A nanobody against a gamma-glutamylcyclotransferase family protein

The surface covered by this nanobody was a patch of strands and loops on a gamma-glutamylcyclotransferase family protein from Thermodesulfobacteriota, with both nonpolar and charged side chains.

Target sequence: MKYYVFVYGTLRQGCSNHHLLKNARFLGRARTMEKYALYVDDFPYLYKEQPWSRIRGEVYEVDDDGFSRLDELENHPFWYQREKRAVILEGGVIMDVWVYFFPRAKGTLVNSGDYLASDLCCNR

Starting nanobody sequence: EVQLVESGGGLVQPGRSLTLSCAASGFIFSIEIMGWYRQAPGKQRELVAAINSVGTIYADSVKGRFTISRDNAKNSIYLQMNSLRPEDTALYYCAADDSDGESTYWGQGTQVTVSS

The patch included Met33, Ile88 and the stretch from Gly92 to Asp96 of the target, along with its Arg31, Lys35, Arg54 and Arg56. Numbering runs sequentially along each chain and follows no antibody scheme. All structures and effects on binding described here came from computer predictions of the interface, and none was measured.

Round 1. The edit D97I replaced an aspartate in the binder's CDR3 that formed a salt bridge with target Arg54. As modeled, it appeared to enhance binding. Ile97 lay against target Met33, and binder Ile33 picked up contacts with target Met33 and Ile94, while binder Gly101 and Thr104 lost their hydrogen bonds to Arg54. The added nonpolar burial probably outweighed the polar contacts given up. This variant became the parent sequence.

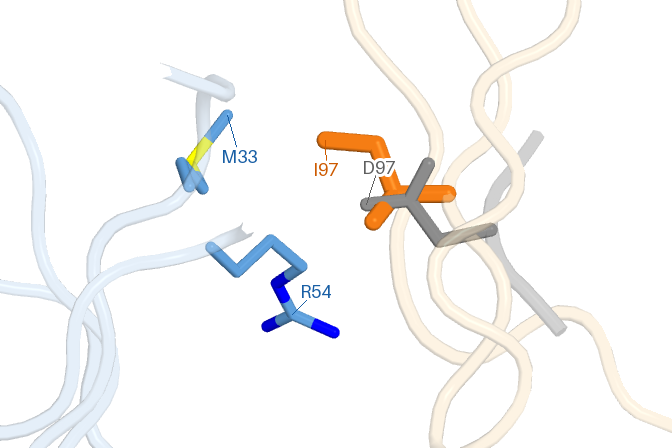
D97I beside target Met33 and Arg54, with the old side chain in gray, the new one in orange and target residues in blue. In every panel, a dashed line is a polar contact in that particular model; the text follows the consensus of the predictions, so the two can differ.

Round 2. In CDR1, I33L changed an isoleucine that rested on target Met33, Ile88 and Ile94. The variant was predicted to perform on par with the parent sequence and was not kept. Leucine touched the same residues, and binder Leu47 gained a contact with Met33. This nonpolar cluster seemed to tolerate different branching in an aliphatic side chain of the same size.

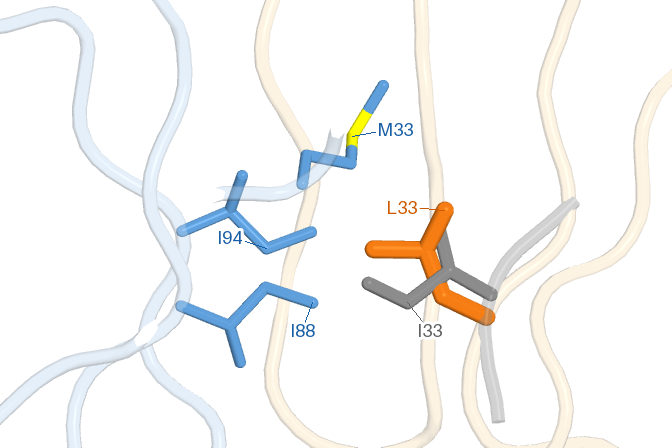
I33L with target Met33, Ile88 and Ile94.

Round 3. E102K reversed the charge of a CDR3 glutamate whose backbone hydrogen-bonded to target Lys35. Binding was expected to fall sharply relative to the parent sequence, and the variant could not be placed reliably on the target. The glutamate had paired with target Arg56 in the starting design, so a likely cause was repulsion between the new lysine and this basic part of the surface.

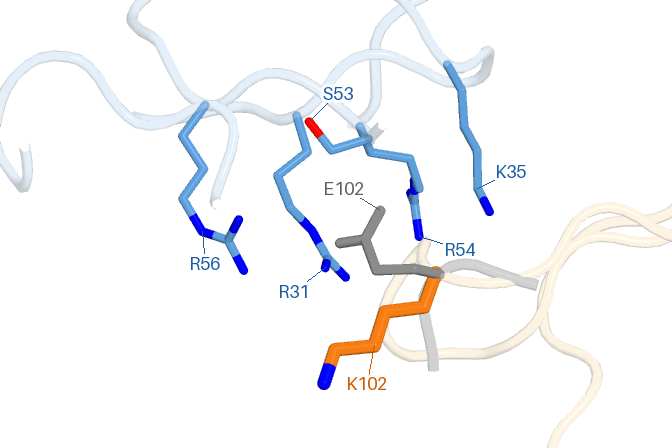
E102K laid onto the parent's pose, with target Arg31, Lys35, Arg54 and Arg56.

Round 4. In CDR2, N52F replaced an asparagine that hydrogen-bonded to the backbone of target Gly92 and leaned on target Ile94. Relative to the parent sequence, it was predicted to bind far worse. No dependable binding geometry emerged. A phenyl ring cannot supply that hydrogen bond, and it may also have been too large to sit so close to the target's main chain.

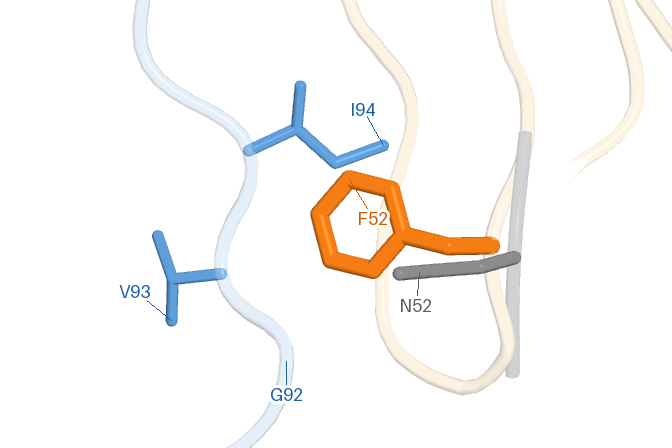
N52F laid onto the parent's pose, with target Gly92, Val93 and Ile94.

Round 5. I33D put a carboxylate where the binder's isoleucine met target Met33, Ile88 and Ile94. With aspartate swapped in, the nanobody ended up a much weaker binder in the prediction, and its position on the target was uncertain. Burying a charge among nonpolar side chains means stripping away its water with little in return, which probably explained the contrast with leucine.

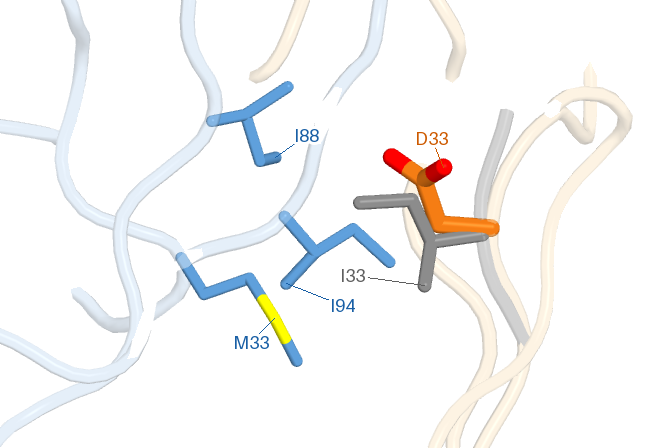
I33D superimposed on the parent's pose, with target Met33, Ile88 and Ile94.

Round 6. E102W placed a large aromatic residue at the CDR3 position whose backbone bonded to target Lys35. With this edit, the binder was computed to hold the target far less firmly. The modeled complex was too uncertain for its contacts to be read. Since tryptophan is neutral, repulsion could not account for both this result and the lysine one, and loss of the negative charge was the simplest shared explanation.

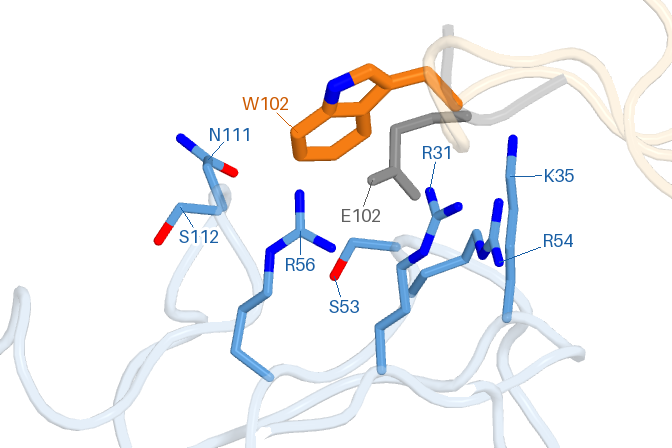
E102W with nearby target residues, including Arg31, Lys35, Arg54 and Arg56.

Round 7. I33Y enlarged the CDR1 side chain that sat against target Met33, Ile88 and Ile94. In the model, it appeared to impair binding. Tyrosine kept Met33 and Ile88 and hydrogen-bonded to the Met33 backbone, but no longer reached Ile94. Binder Tyr37 and Ile97 also came off Met33, although binder Leu47 gained contact with it. The ring probably disturbed the surrounding fit by more than its hydrogen bond repaid.

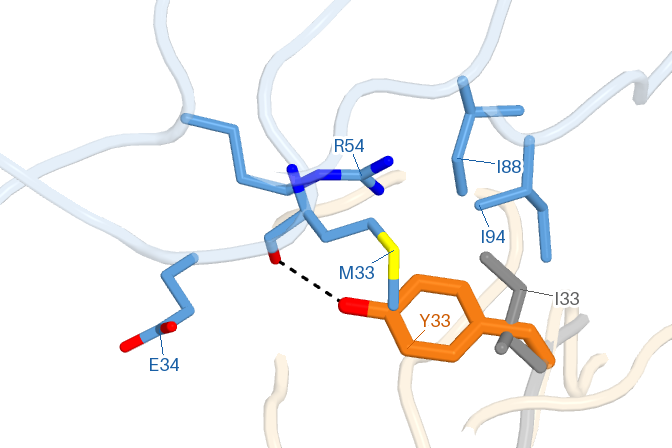
I33Y with target Met33, Glu34, Arg54, Ile88 and Ile94.

Round 8. N52M exchanged the CDR2 amide, which bonded to the target's Gly92 backbone and touched its Ile94, for a flexible thioether. The variant was predicted to perform far worse than the parent sequence, with no trustworthy placement on the target. Methionine adapts to a tight space more readily than phenylalanine, so the missing hydrogen bond looked a likelier common cause than the rigidity of a ring.

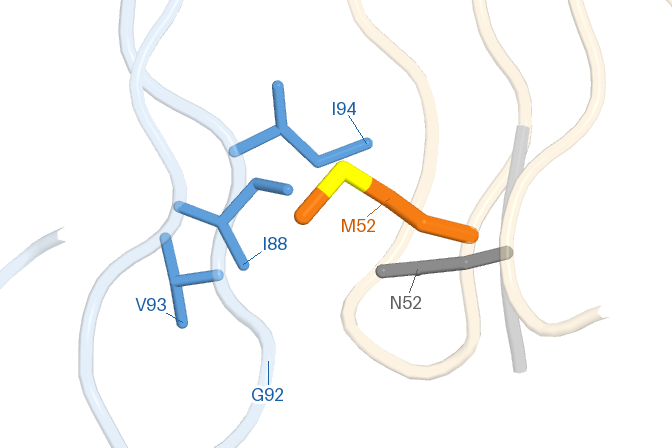
N52M laid onto the parent's pose, with target Ile88, Gly92, Val93 and Ile94.

Round 9. S103W changed a CDR3 serine that only grazed target Lys35. Binding was expected to decrease greatly relative to the parent sequence, and the model did not settle on a credible complex. The serine's slight contact did not explain so large a loss. Tryptophan may have lacked room, or may have altered the shape of the loop next to binder Glu102.

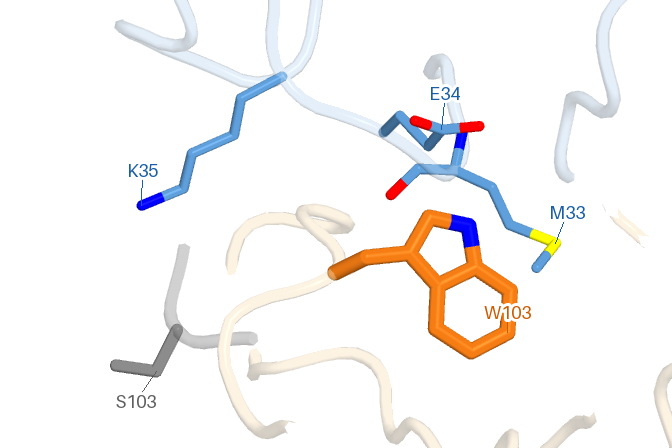
S103W superimposed on the parent's pose, with target Met33, Glu34 and Lys35.

Round 10. In CDR2, I57K replaced an isoleucine lying along target Ile94, Met95 and Asp96. Compared with the parent sequence, its predicted binding was far worse, and no reliable arrangement was found. Lysine might in principle have paired with Asp96, but a flexible, charged side chain was probably a poor cover for the nonpolar part of this strand.

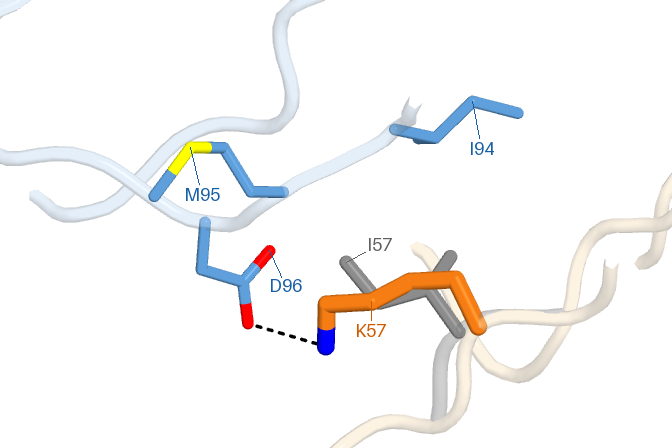
I57K with target Ile94, Met95 and Asp96.

Round 11. I57Y put a phenol in place of the same isoleucine on target Ile94, Met95 and Asp96. The swap yielded a much stronger predicted binder. Tyr57 kept those contacts, extended to target Ala86 and hydrogen-bonded to Asp96. Elsewhere, binder Leu47 met target Met33 and binder Thr104 regained its bond to target Arg54, while binder Ile33 and Asn52 left Ile94 and binder Tyr37 left Met33. A flat ring with a polar tip seemed well matched to a strand offering both nonpolar surface and a carboxylate. The edit joined D97I in the parent sequence.

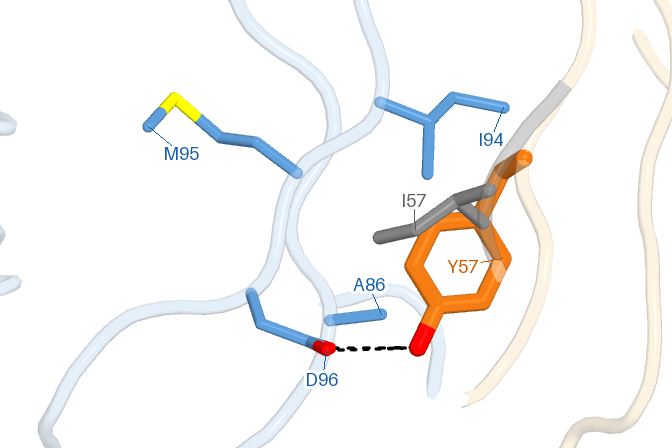
I57Y with target Ala86, Ile94, Met95 and Asp96.

Round 12. N52W replaced the CDR2 asparagine, whose remaining contact was the hydrogen bond to the backbone of target Gly92. With tryptophan there, the modeled binder held the target far less firmly and had no well-defined position on it. Even with Tyr57 in place, trading this small polar group for a bulky one apparently cost too much.

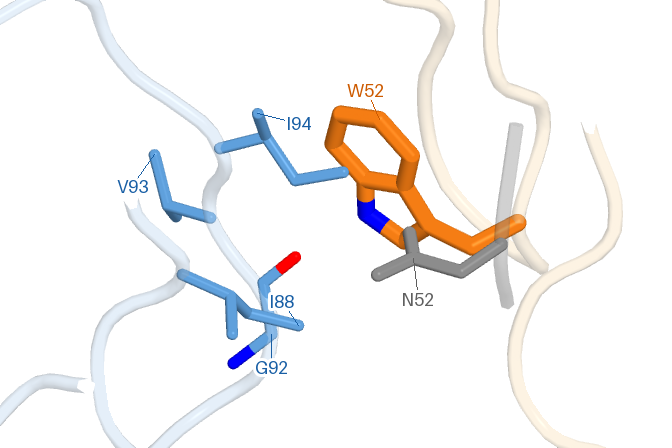
N52W with target Ile88, Gly92, Val93 and Ile94.

Round 13. Y57M removed the CDR2 ring that covered target Ala86, Ile94, Met95 and Asp96 and hydrogen-bonded to the aspartate. As modeled, it appeared to impair binding severely. Methionine still lay along Ile94 to Asp96, much as isoleucine had, but lost Ala86 and the hydrogen bond. New contacts from binder Ala50 to target Met33 and from binder Asn52 to Ile94 did not compensate, suggesting that tyrosine's reach and hydroxyl together mattered.

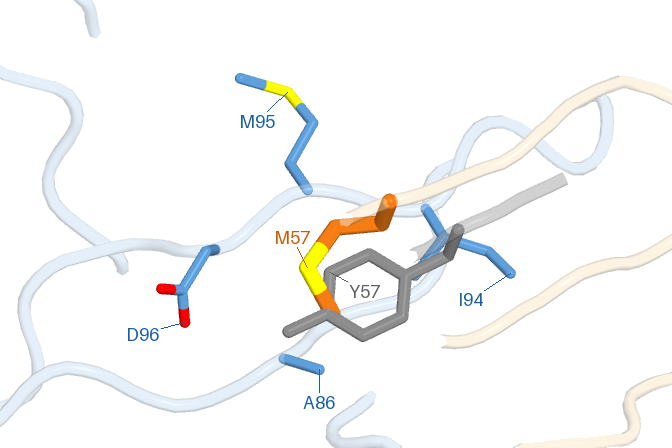
Y57M with target Ala86, Ile94, Met95 and Asp96.

Round 14. In CDR3, T104E replaced a threonine that hydrogen-bonded to target Arg54. The variant was predicted to perform better than the parent sequence. Glu104 formed a salt bridge with target Lys35, which lost its bond to the backbone of binder Glu102. The binder's framework contacts shifted too: Tyr37 left target Glu34 and bonded to the target's Met33 backbone, and Gln44 traded its hydrogen bond to target Glu49 for bonds to the main chain of target Lys48 and Glu49. Another acid probably suited this basic region, and the framework bonds may have helped. The edit was carried forward.

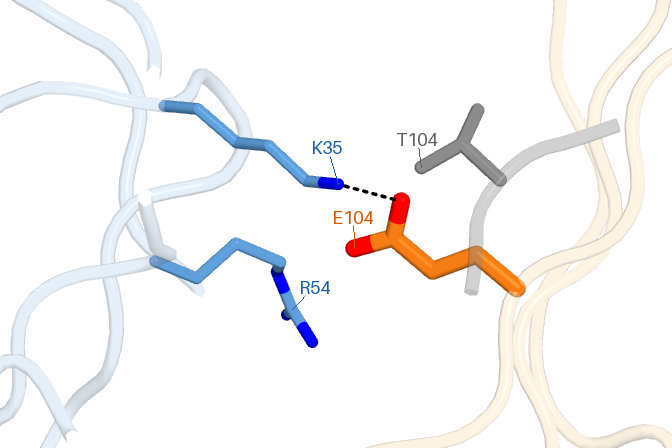
T104E with target Lys35 and Arg54.

Round 15. D98M changed a CDR3 aspartate that had no consistent contact with the target. Binding was expected to stay about level with the parent sequence, and the edit was not kept. Methionine found no lasting partner either. Binder Glu32 gained a salt bridge with target Arg31, and binder Gln44 stopped resting against target Glu49. Position 98 seemed to contribute little with either side chain.

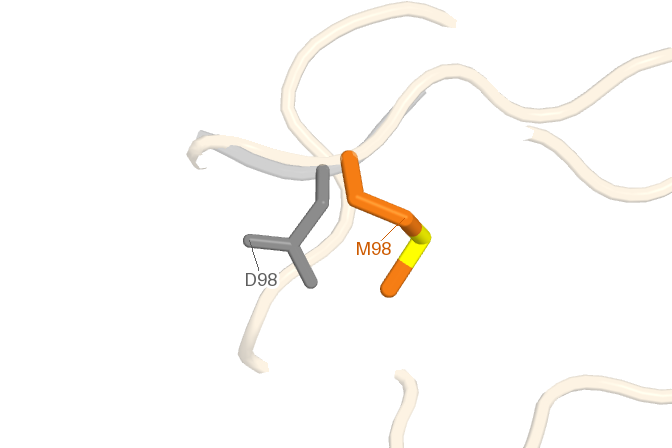
D98M, with no target residue close enough to be drawn.

Round 16. Y57W enlarged the CDR2 aromatic that spanned target Ala86, Ile94, Met95 and Asp96 and bonded to Asp96. Relative to the parent sequence, it was predicted to bind worse. Tryptophan retained all of those contacts, including the hydrogen bond, and binder Lys63 added a salt bridge to Asp96. The contacts therefore did not explain the decline, though the larger indole may have fitted the strand less comfortably.

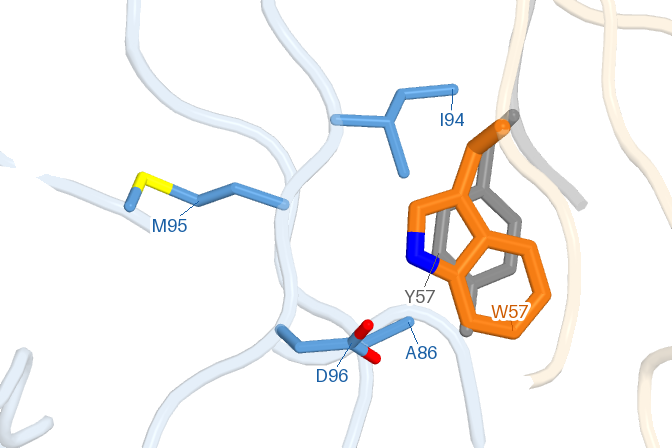
Y57W with target Ala86, Ile94, Met95 and Asp96.

Round 17. N52L put a nonpolar side chain of similar size and shape in place of the CDR2 asparagine bonded to the backbone of target Gly92. With leucine swapped in, the nanobody came out as a much weaker predicted binder. Leu52 touched target Gly92 and Ile94 but made no hydrogen bond, and binder Val54 lost contact with target Val93. Because bulk hardly changed, this was the clearest suggestion that the amide's hydrogen bond was what counted.

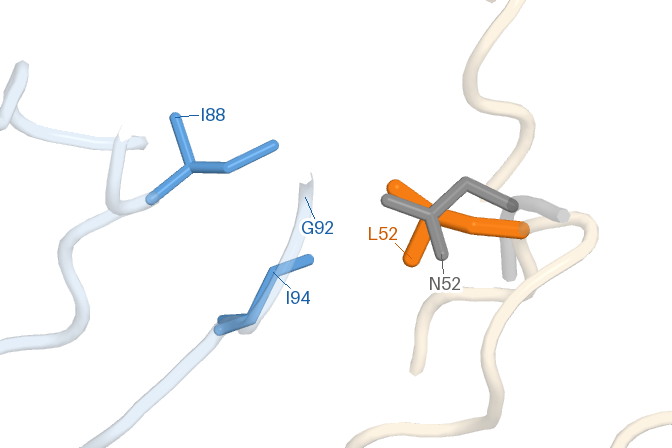
N52L with target Ile88, Gly92 and Ile94.

Round 18. E104Y replaced the CDR3 glutamate that paired with target Lys35. With this edit, the binder was computed to hold the target less firmly. Tyrosine lay against target Lys35 and Arg54 and bonded to the target's Met33 backbone. Binder Tyr37 moved from that backbone to target Glu34, binder Glu102 regained its backbone bond to Lys35, and binder Gln44 lost its bonds to the main chain of target Lys48 and Glu49. The new contacts apparently could not replace the salt bridge and the framework arrangement that accompanied it.

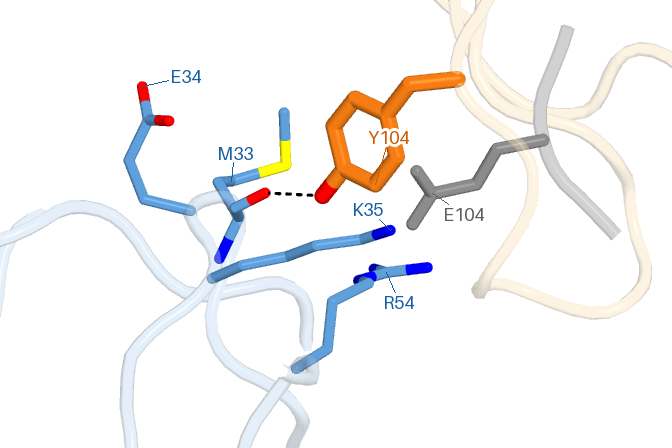
E104Y with target Met33, Glu34, Lys35 and Arg54.

The best design overall was D97I/I57Y/T104E, which had a confidently modeled interface and was predicted to bind far better than the start.

Final sequence: EVQLVESGGGLVQPGRSLTLSCAASGFIFSIEIMGWYRQAPGKQRELVAAINSVGTYYADSVKGRFTISRDNAKNSIYLQMNSLRPEDTALYYCAAIDSDGESEYWGQGTQVTVSS

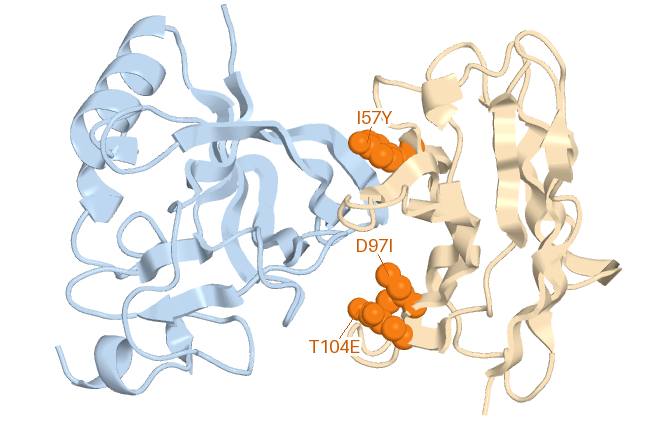
The whole final complex, with the target in pale blue, the binder in pale orange and the side chains that differ from the start as orange spheres.

The predictions favored a binder that used CDR2 to grip the target from Gly92 to Asp96. Tyrosine at binder position 57 gave the largest gain, covering the strand, reaching target Ala86 and bonding to Asp96. Tryptophan was poorer there, and isoleucine, methionine and lysine were much poorer. Binder position 52 needed its small, polar asparagine against the Gly92 backbone, and every hydrophobic replacement tried was heavily penalized.

Around target Met33 and Ile88, the predictions favored medium aliphatic side chains, with isoleucine or leucine at binder position 33 and isoleucine over aspartate at 97, although Ile97 rested on target Arg54 in the final model. Toward the target's basic region they favored glutamates at binder positions 102 and 104, paired with target Arg56 and Lys35 respectively. The binder changes they argued against were an acid or an aromatic ring at 33, loss of the amide at 52, a positive charge at 57 or 102, and large aromatics anywhere from 102 to 104.